# Side-chain changes in a minibinder against a Gallibacterium MPN domain-containing protein

The target is an MPN domain-containing protein from Gallibacterium.

Target sequence: MNLTTEQKLTINNALTCLEQLMESSPLYQINAPEFTSPALATDYCRLKIGAETREVVLVLFLSNQHKLLCADIMFKGIINQASISPRDIIKKALEVNTAAIIIAHNHPSGDVTPSNADFTITKKLKAACELFDIRLLDHLVVSMKEAYSFAEHNDMA

Starting binder sequence: SYTEEEDERLFDRLVEREGGAALAAYAGMARNIRRIKREGMSDAEIERRLVAALRRSGFPNEYEAMARLILRAL

All structures here are computed, and every effect is a prediction judged at the modelled interface, not a measurement.

## Around the target's F132, D133 and R87

The first variant makes the change R31I in binder helix 2, and the predicted effect is strongly negative. In the starting design, R31 lies against the target's loop residue D133 and forms a salt bridge with it. Isoleucine has neither the charge nor the reach to do that, which may be why the binder can no longer be placed reliably on the target.

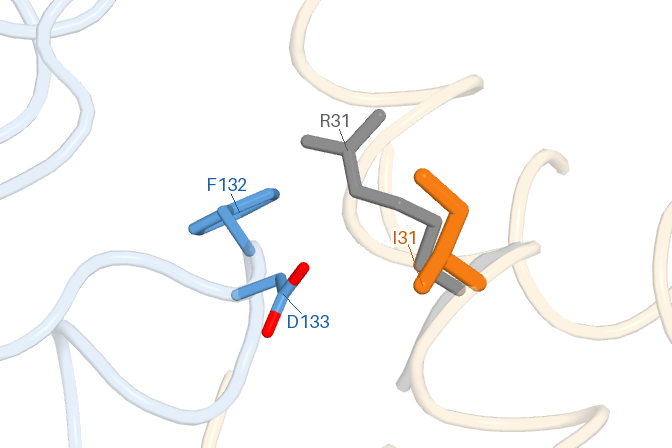
R31I overlaid on the earlier pose near target F132 and D133, with the old side chain gray, the new one orange and target residues blue. The close-ups each come from a single predicted structure, whose polar contacts are dashed; some don't hold up in repeat predictions, and the text doesn't count them.

Y63R, in binder helix 4, also has a large negative effect in the prediction. The tyrosine rests against the target's F132, ring to ring, whereas the arginine variant has no dependable binding mode. A flexible, charged side chain is probably a poor partner for that nonpolar surface.

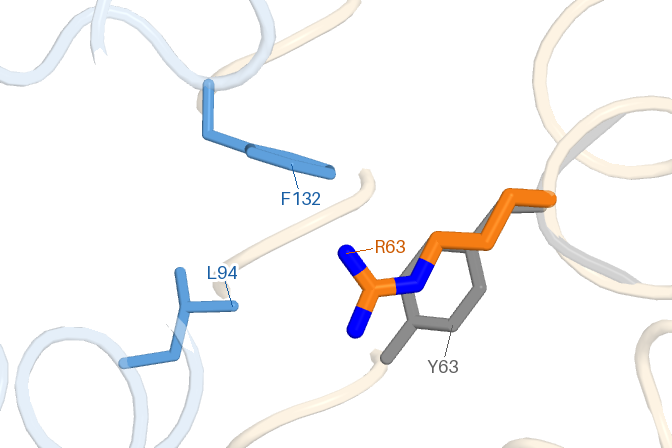
Y63R overlaid on the earlier pose, with target L94 and F132.

With G58Q, in the loop between binder helices 3 and 4, the predicted effect is sharply negative. G58 only grazes the target's R87, so its contacts do not explain why the docking becomes uncertain. The loop may need a backbone shape that glycine adopts easily, or may lack room for a side chain.

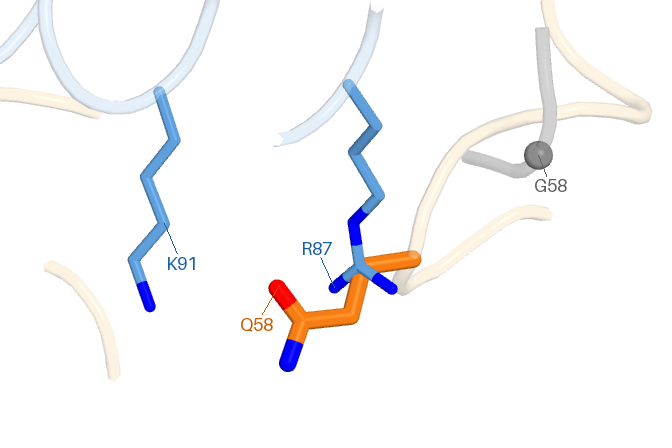
G58Q overlaid on the earlier pose, with target R87 and K91.

R35E reverses a charge on binder helix 2, and its predicted effect is negative. Like R31 one turn away, R35 forms a salt bridge with the target's D133. The glutamate keeps no lasting contact with the target, as one would expect when attraction gives way to repulsion between acids.

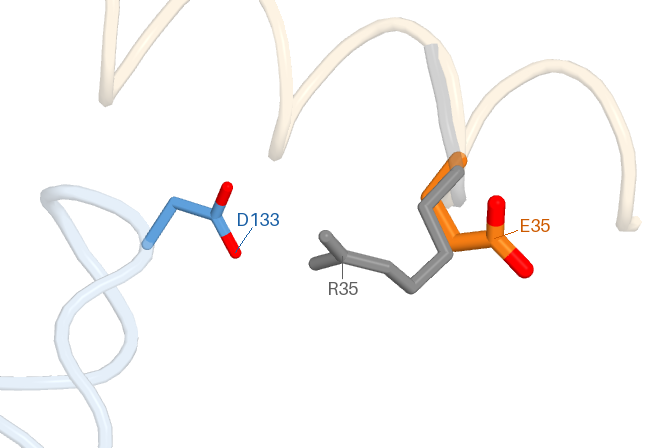
R35E beside target D133.

For F59H, in the binder loop after helix 3, the prediction is strongly negative. F59 nestles among the target's R87, I90, L131 and F132, spanning two helices. With histidine, no convincing complex emerges. Its smaller, more polar ring presumably cannot stand in for phenylalanine at this largely hydrophobic site.

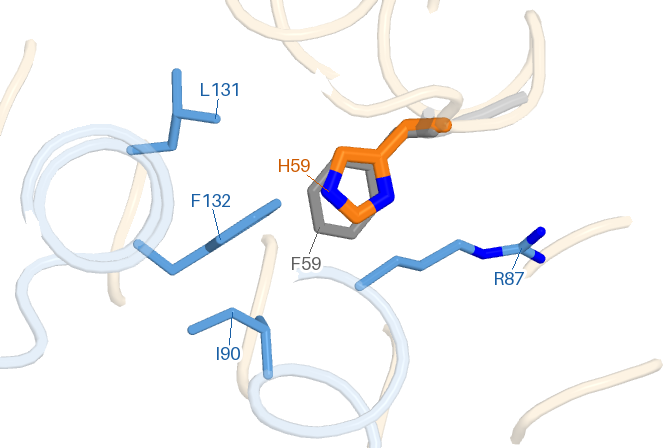
F59H overlaid on the earlier pose, among target R87, I90, L131 and F132.

Y63P returns to binder helix 4, with a predicted effect that is heavily negative. The ring that met the target's F132 is gone, and the binder's position is unresolved. Proline may also distort the helix, but since arginine fares badly here too, loss of the aromatic packing is the simplest shared explanation.

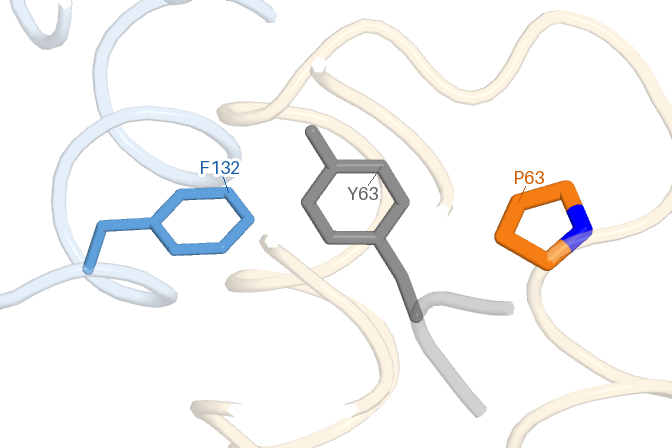
Y63P overlaid on the earlier pose, beside target F132.

## Helix 2 and its neighbours, facing the target's E130 and L94

N32H, in binder helix 2, has a positive predicted effect relative to the starting design. N32 hydrogen-bonds to the backbone of the target's E130. Histidine keeps that bond and also lays its ring against E130 and L131. The added packing seems to outweigh the loss of contact between binder F59 and target L131, and this variant becomes the running best.

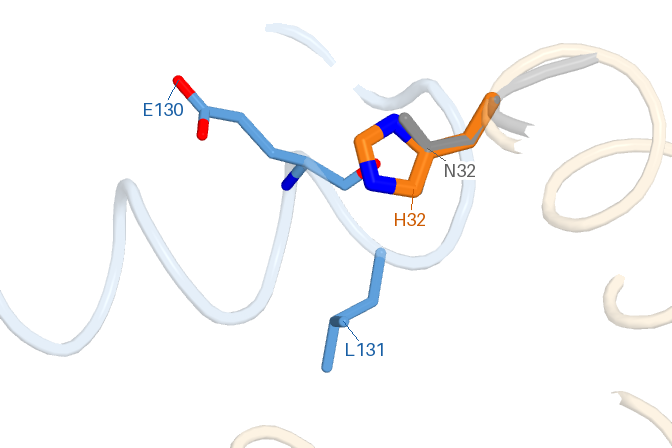
N32H with target E130 and L131, the earlier binder overlaid on the new pose.

L23P/A25L/R31M alters three positions along binder helix 2, and the combined prediction is negative. Proline gives up L23's faint touch on the target's N12, while L25 meets the target's L94 and F132 as alanine did. M31 merely brushes the target's D133, with no salt bridge.

The binder also shifts. Its E18 gains a salt bridge to target K91 and its S57 gains hydrogen bonds to the backbone of target K124 and A128, but its F59 leaves target I90. The missing charge, a proline in a helix or extra bulk at position 25 could each contribute. None of these changes is kept.

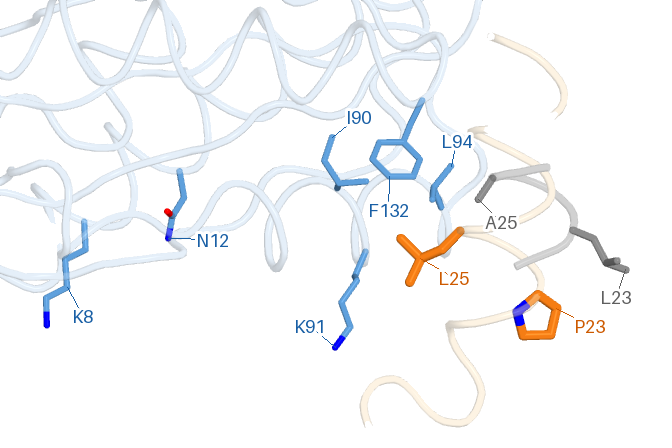
A25L and L23P, with target K8, N12, I90, K91, L94 and F132.

The predicted effect of E18V/L23R/A24M, across binder helices 1 and 2, is strongly negative. Beforehand, E18 and L23 only skim the target's R87 and N12 respectively, and A24 sits against its L94. The variant has no trustworthy placement from which to read new contacts. Methionine could crowd the space alanine occupied, but its part cannot be separated from the others.

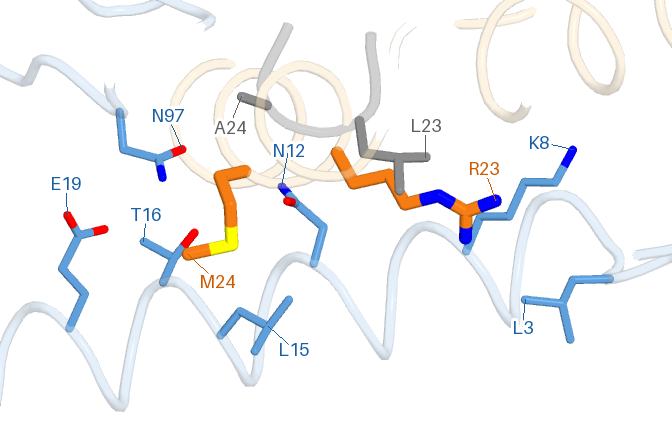
A24M and L23R overlaid on the earlier pose, with target residues including N12, L15, T16 and N97.

A24N/H32N/I36L, all in binder helix 2, comes out positive in the prediction and becomes the running best. Where A24 simply touched the target's L94, N24 hydrogen-bonds to that residue's backbone and rests against target N97. The restored N32 bonds to the backbone of both E130 and L131 on the target and stays packed against L131. Neither isoleucine nor leucine at binder position 36 holds a steady target contact.

As the binder resettles, its F59 regains target L131 and its P60 loses target R87. The added backbone hydrogen bonds are a plausible source of the gain, although no single change can take the credit.

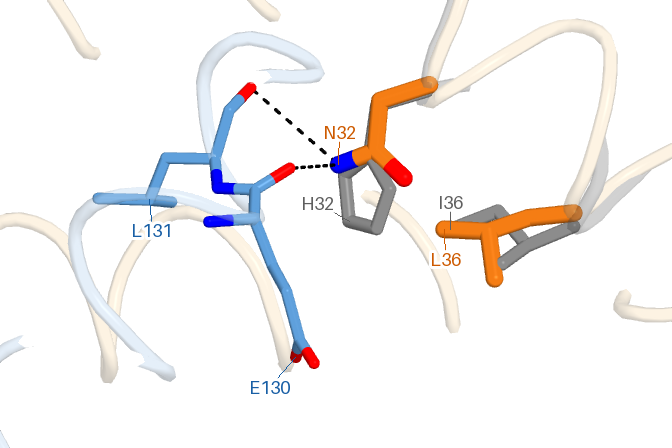
H32N and I36L, with target E130 and L131.

N24S/A53I/G58Q touches binder helix 2, helix 3 and the following loop, and its predicted effect is very negative. In the running best, N24 bonds to the backbone of target L94, A53 lies against target L131, and the G58 backbone now hydrogen-bonds to target R87. The variant has no well-defined docking. G58Q was damaging on its own and could be sufficient here, though the shorter serine and bulkier isoleucine may add to the cost.

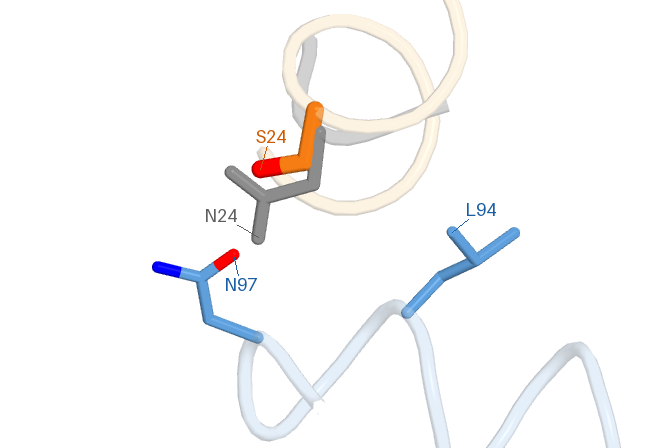
N24S overlaid on the earlier pose, with target L94 and N97.

On its own, N24R in binder helix 2 is essentially neutral in the prediction. Arginine preserves the hydrogen bond to the target's L94 backbone and the contact with its N97, and adds packing against L94 and a hydrogen bond to N97. These extra contacts bring no clear benefit, perhaps because ordering a long, flexible side chain has its own cost. The running best keeps N24.

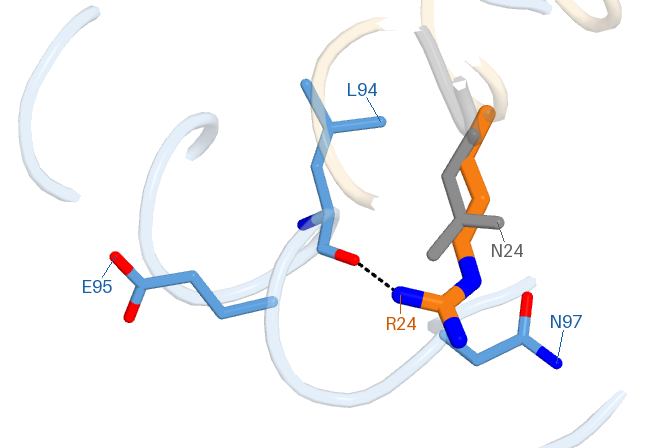
N24R with target L94, E95 and N97.

## Along the target's K124 to D133 stretch

M29R, in the middle of binder helix 2, gives a large negative predicted effect. M29 lies against the target's F132, as do the binder's A25, F59 and Y63. Arginine would bring a charge into this hydrophobic cluster, a likely reason that the modelled complex becomes unreliable.

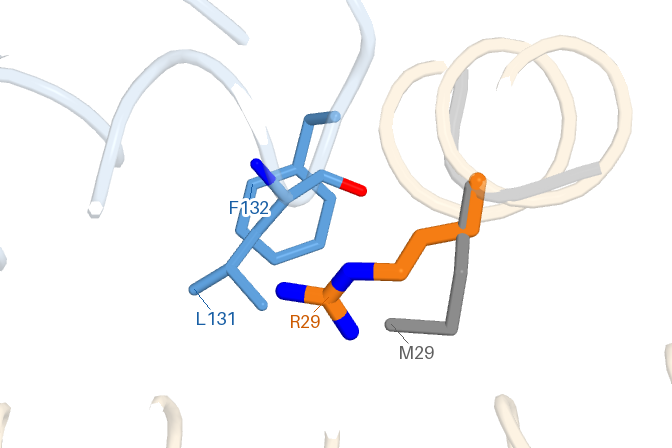
M29R overlaid on the earlier pose, with target L131 and F132.

For S57F, at the end of binder helix 3, the predicted effect is positive. Serine makes only glancing contact with the target's R87, A128 and L131, whereas phenylalanine settles against its P86, K124, A127 and A128. A proline, small alanines and the aliphatic stem of a lysine offer a good bed for a ring, so the change probably extends the hydrophobic interface. This variant becomes the running best.

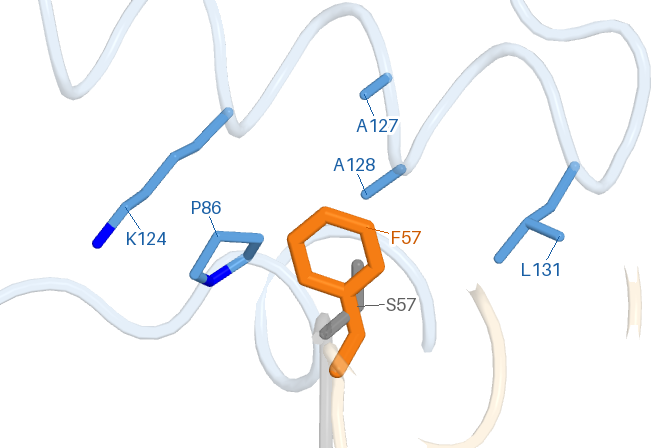
S57F with target P86, K124, A127, A128 and L131.

The prediction for N24F/M29E/Y63L, in binder helices 2 and 4, is deeply negative. Phenylalanine cannot supply N24's side-chain hydrogen bond to the target's L94 backbone. Beside the target's F132, M29 becomes an acid and Y63 loses its ring. No credible binding mode remains. The result fits the earlier sensitivity of positions 29 and 63, without showing which change matters most.

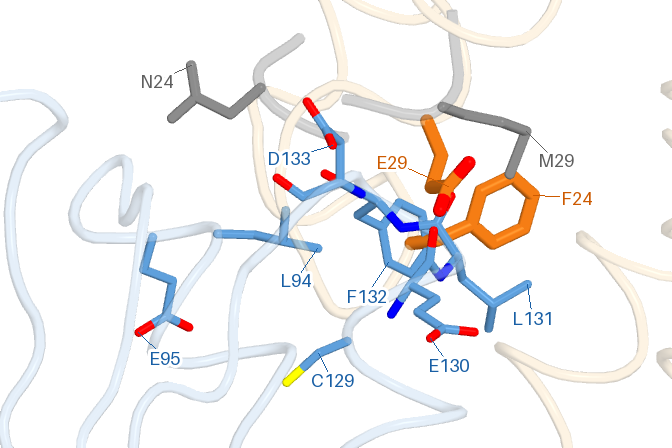
N24F and M29E overlaid on the earlier pose, with target L94, E95 and C129 through D133.

R31V, in binder helix 2, has a strongly negative predicted effect. Valine still touches the target's D133 but cannot form the salt bridge. The disturbance spreads to the target's L131, which loses its backbone hydrogen bond from binder N32 and its packing with binder L54 and F59. Together with R31I, this suggests that the charge pair helps seat the neighbouring interface in a way that nonpolar contact cannot.

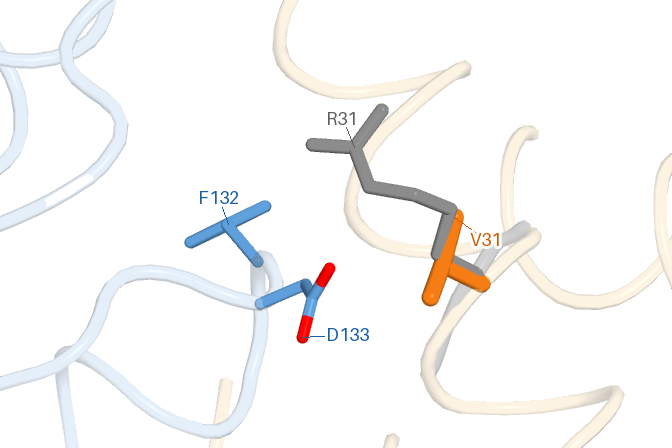
R31V with target F132 and D133.

With M29I, also in binder helix 2, the predicted effect is negative. Isoleucine meets the target's F132 as methionine did, but the binder moves and its F59 parts from target L131. The penalty is milder than with arginine, yet hydrophobicity alone seems insufficient: a stiff, β-branched side chain probably fits less well than flexible methionine. The running best keeps M29.

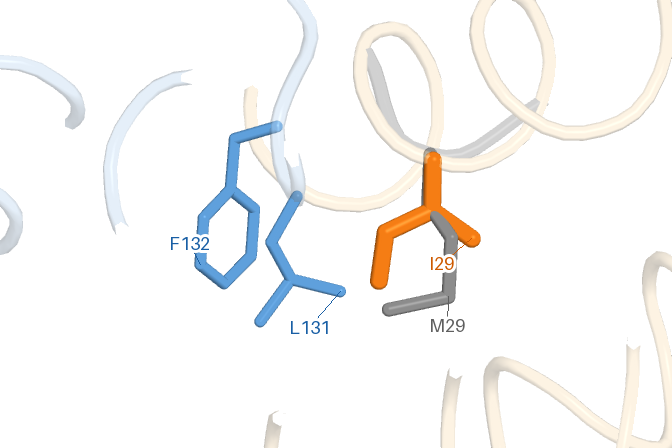
M29I with target L131 and F132, the earlier binder overlaid on the new pose.

## The interface as a whole

The best design overall is the variant that added S57F. It differs from the start by A24N/I36L/S57F, ranks far above it in the predictions, and has a confidently modelled interface.

Final binder sequence: SYTEEEDERLFDRLVEREGGAALNAYAGMARNIRRLKREGMSDAEIERRLVAALRRFGFPNEYEAMARLILRAL

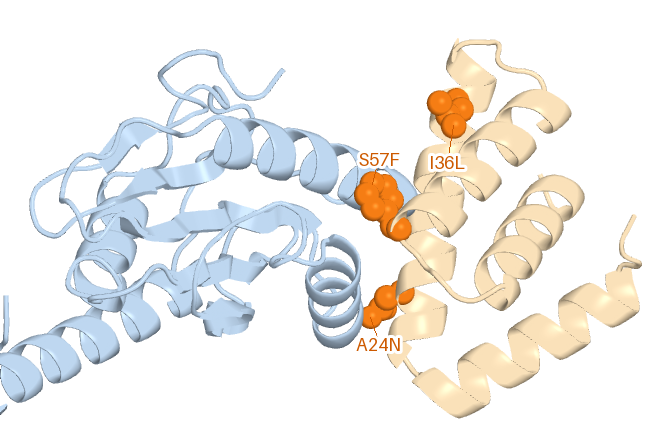
The final complex, with the target pale blue, the binder pale orange and the side chains changed by A24N/I36L/S57F as orange spheres.

The predictions favor a binder that covers the target's L131 and F132 with well-fitted hydrophobic side chains. That means flexible methionine at binder position 29, phenylalanine at 59 and tyrosine at 63, supported by A25, A53 and L54. Another phenylalanine, at 57, extends this surface over the target's P86, K124, A127 and A128.

Around that core, they favor specific polar contacts. Binder position 31 calls for arginine to pair with the target's D133. Position 32 suits a hydrogen-bond donor, asparagine or histidine, for the target backbone at E130. At position 24, asparagine and arginine reach the target's L94 backbone and serve about equally well.

They disfavor charge or β-branching at binder position 29, a polar ring at 59, loss of the aromatic ring at 63, nonpolar replacements at 31, and an acid at 35 facing the target's D133. Binder position 58, whose backbone bonds to the target's R87, is best left as glycine, although glutamine is the only alternative tested.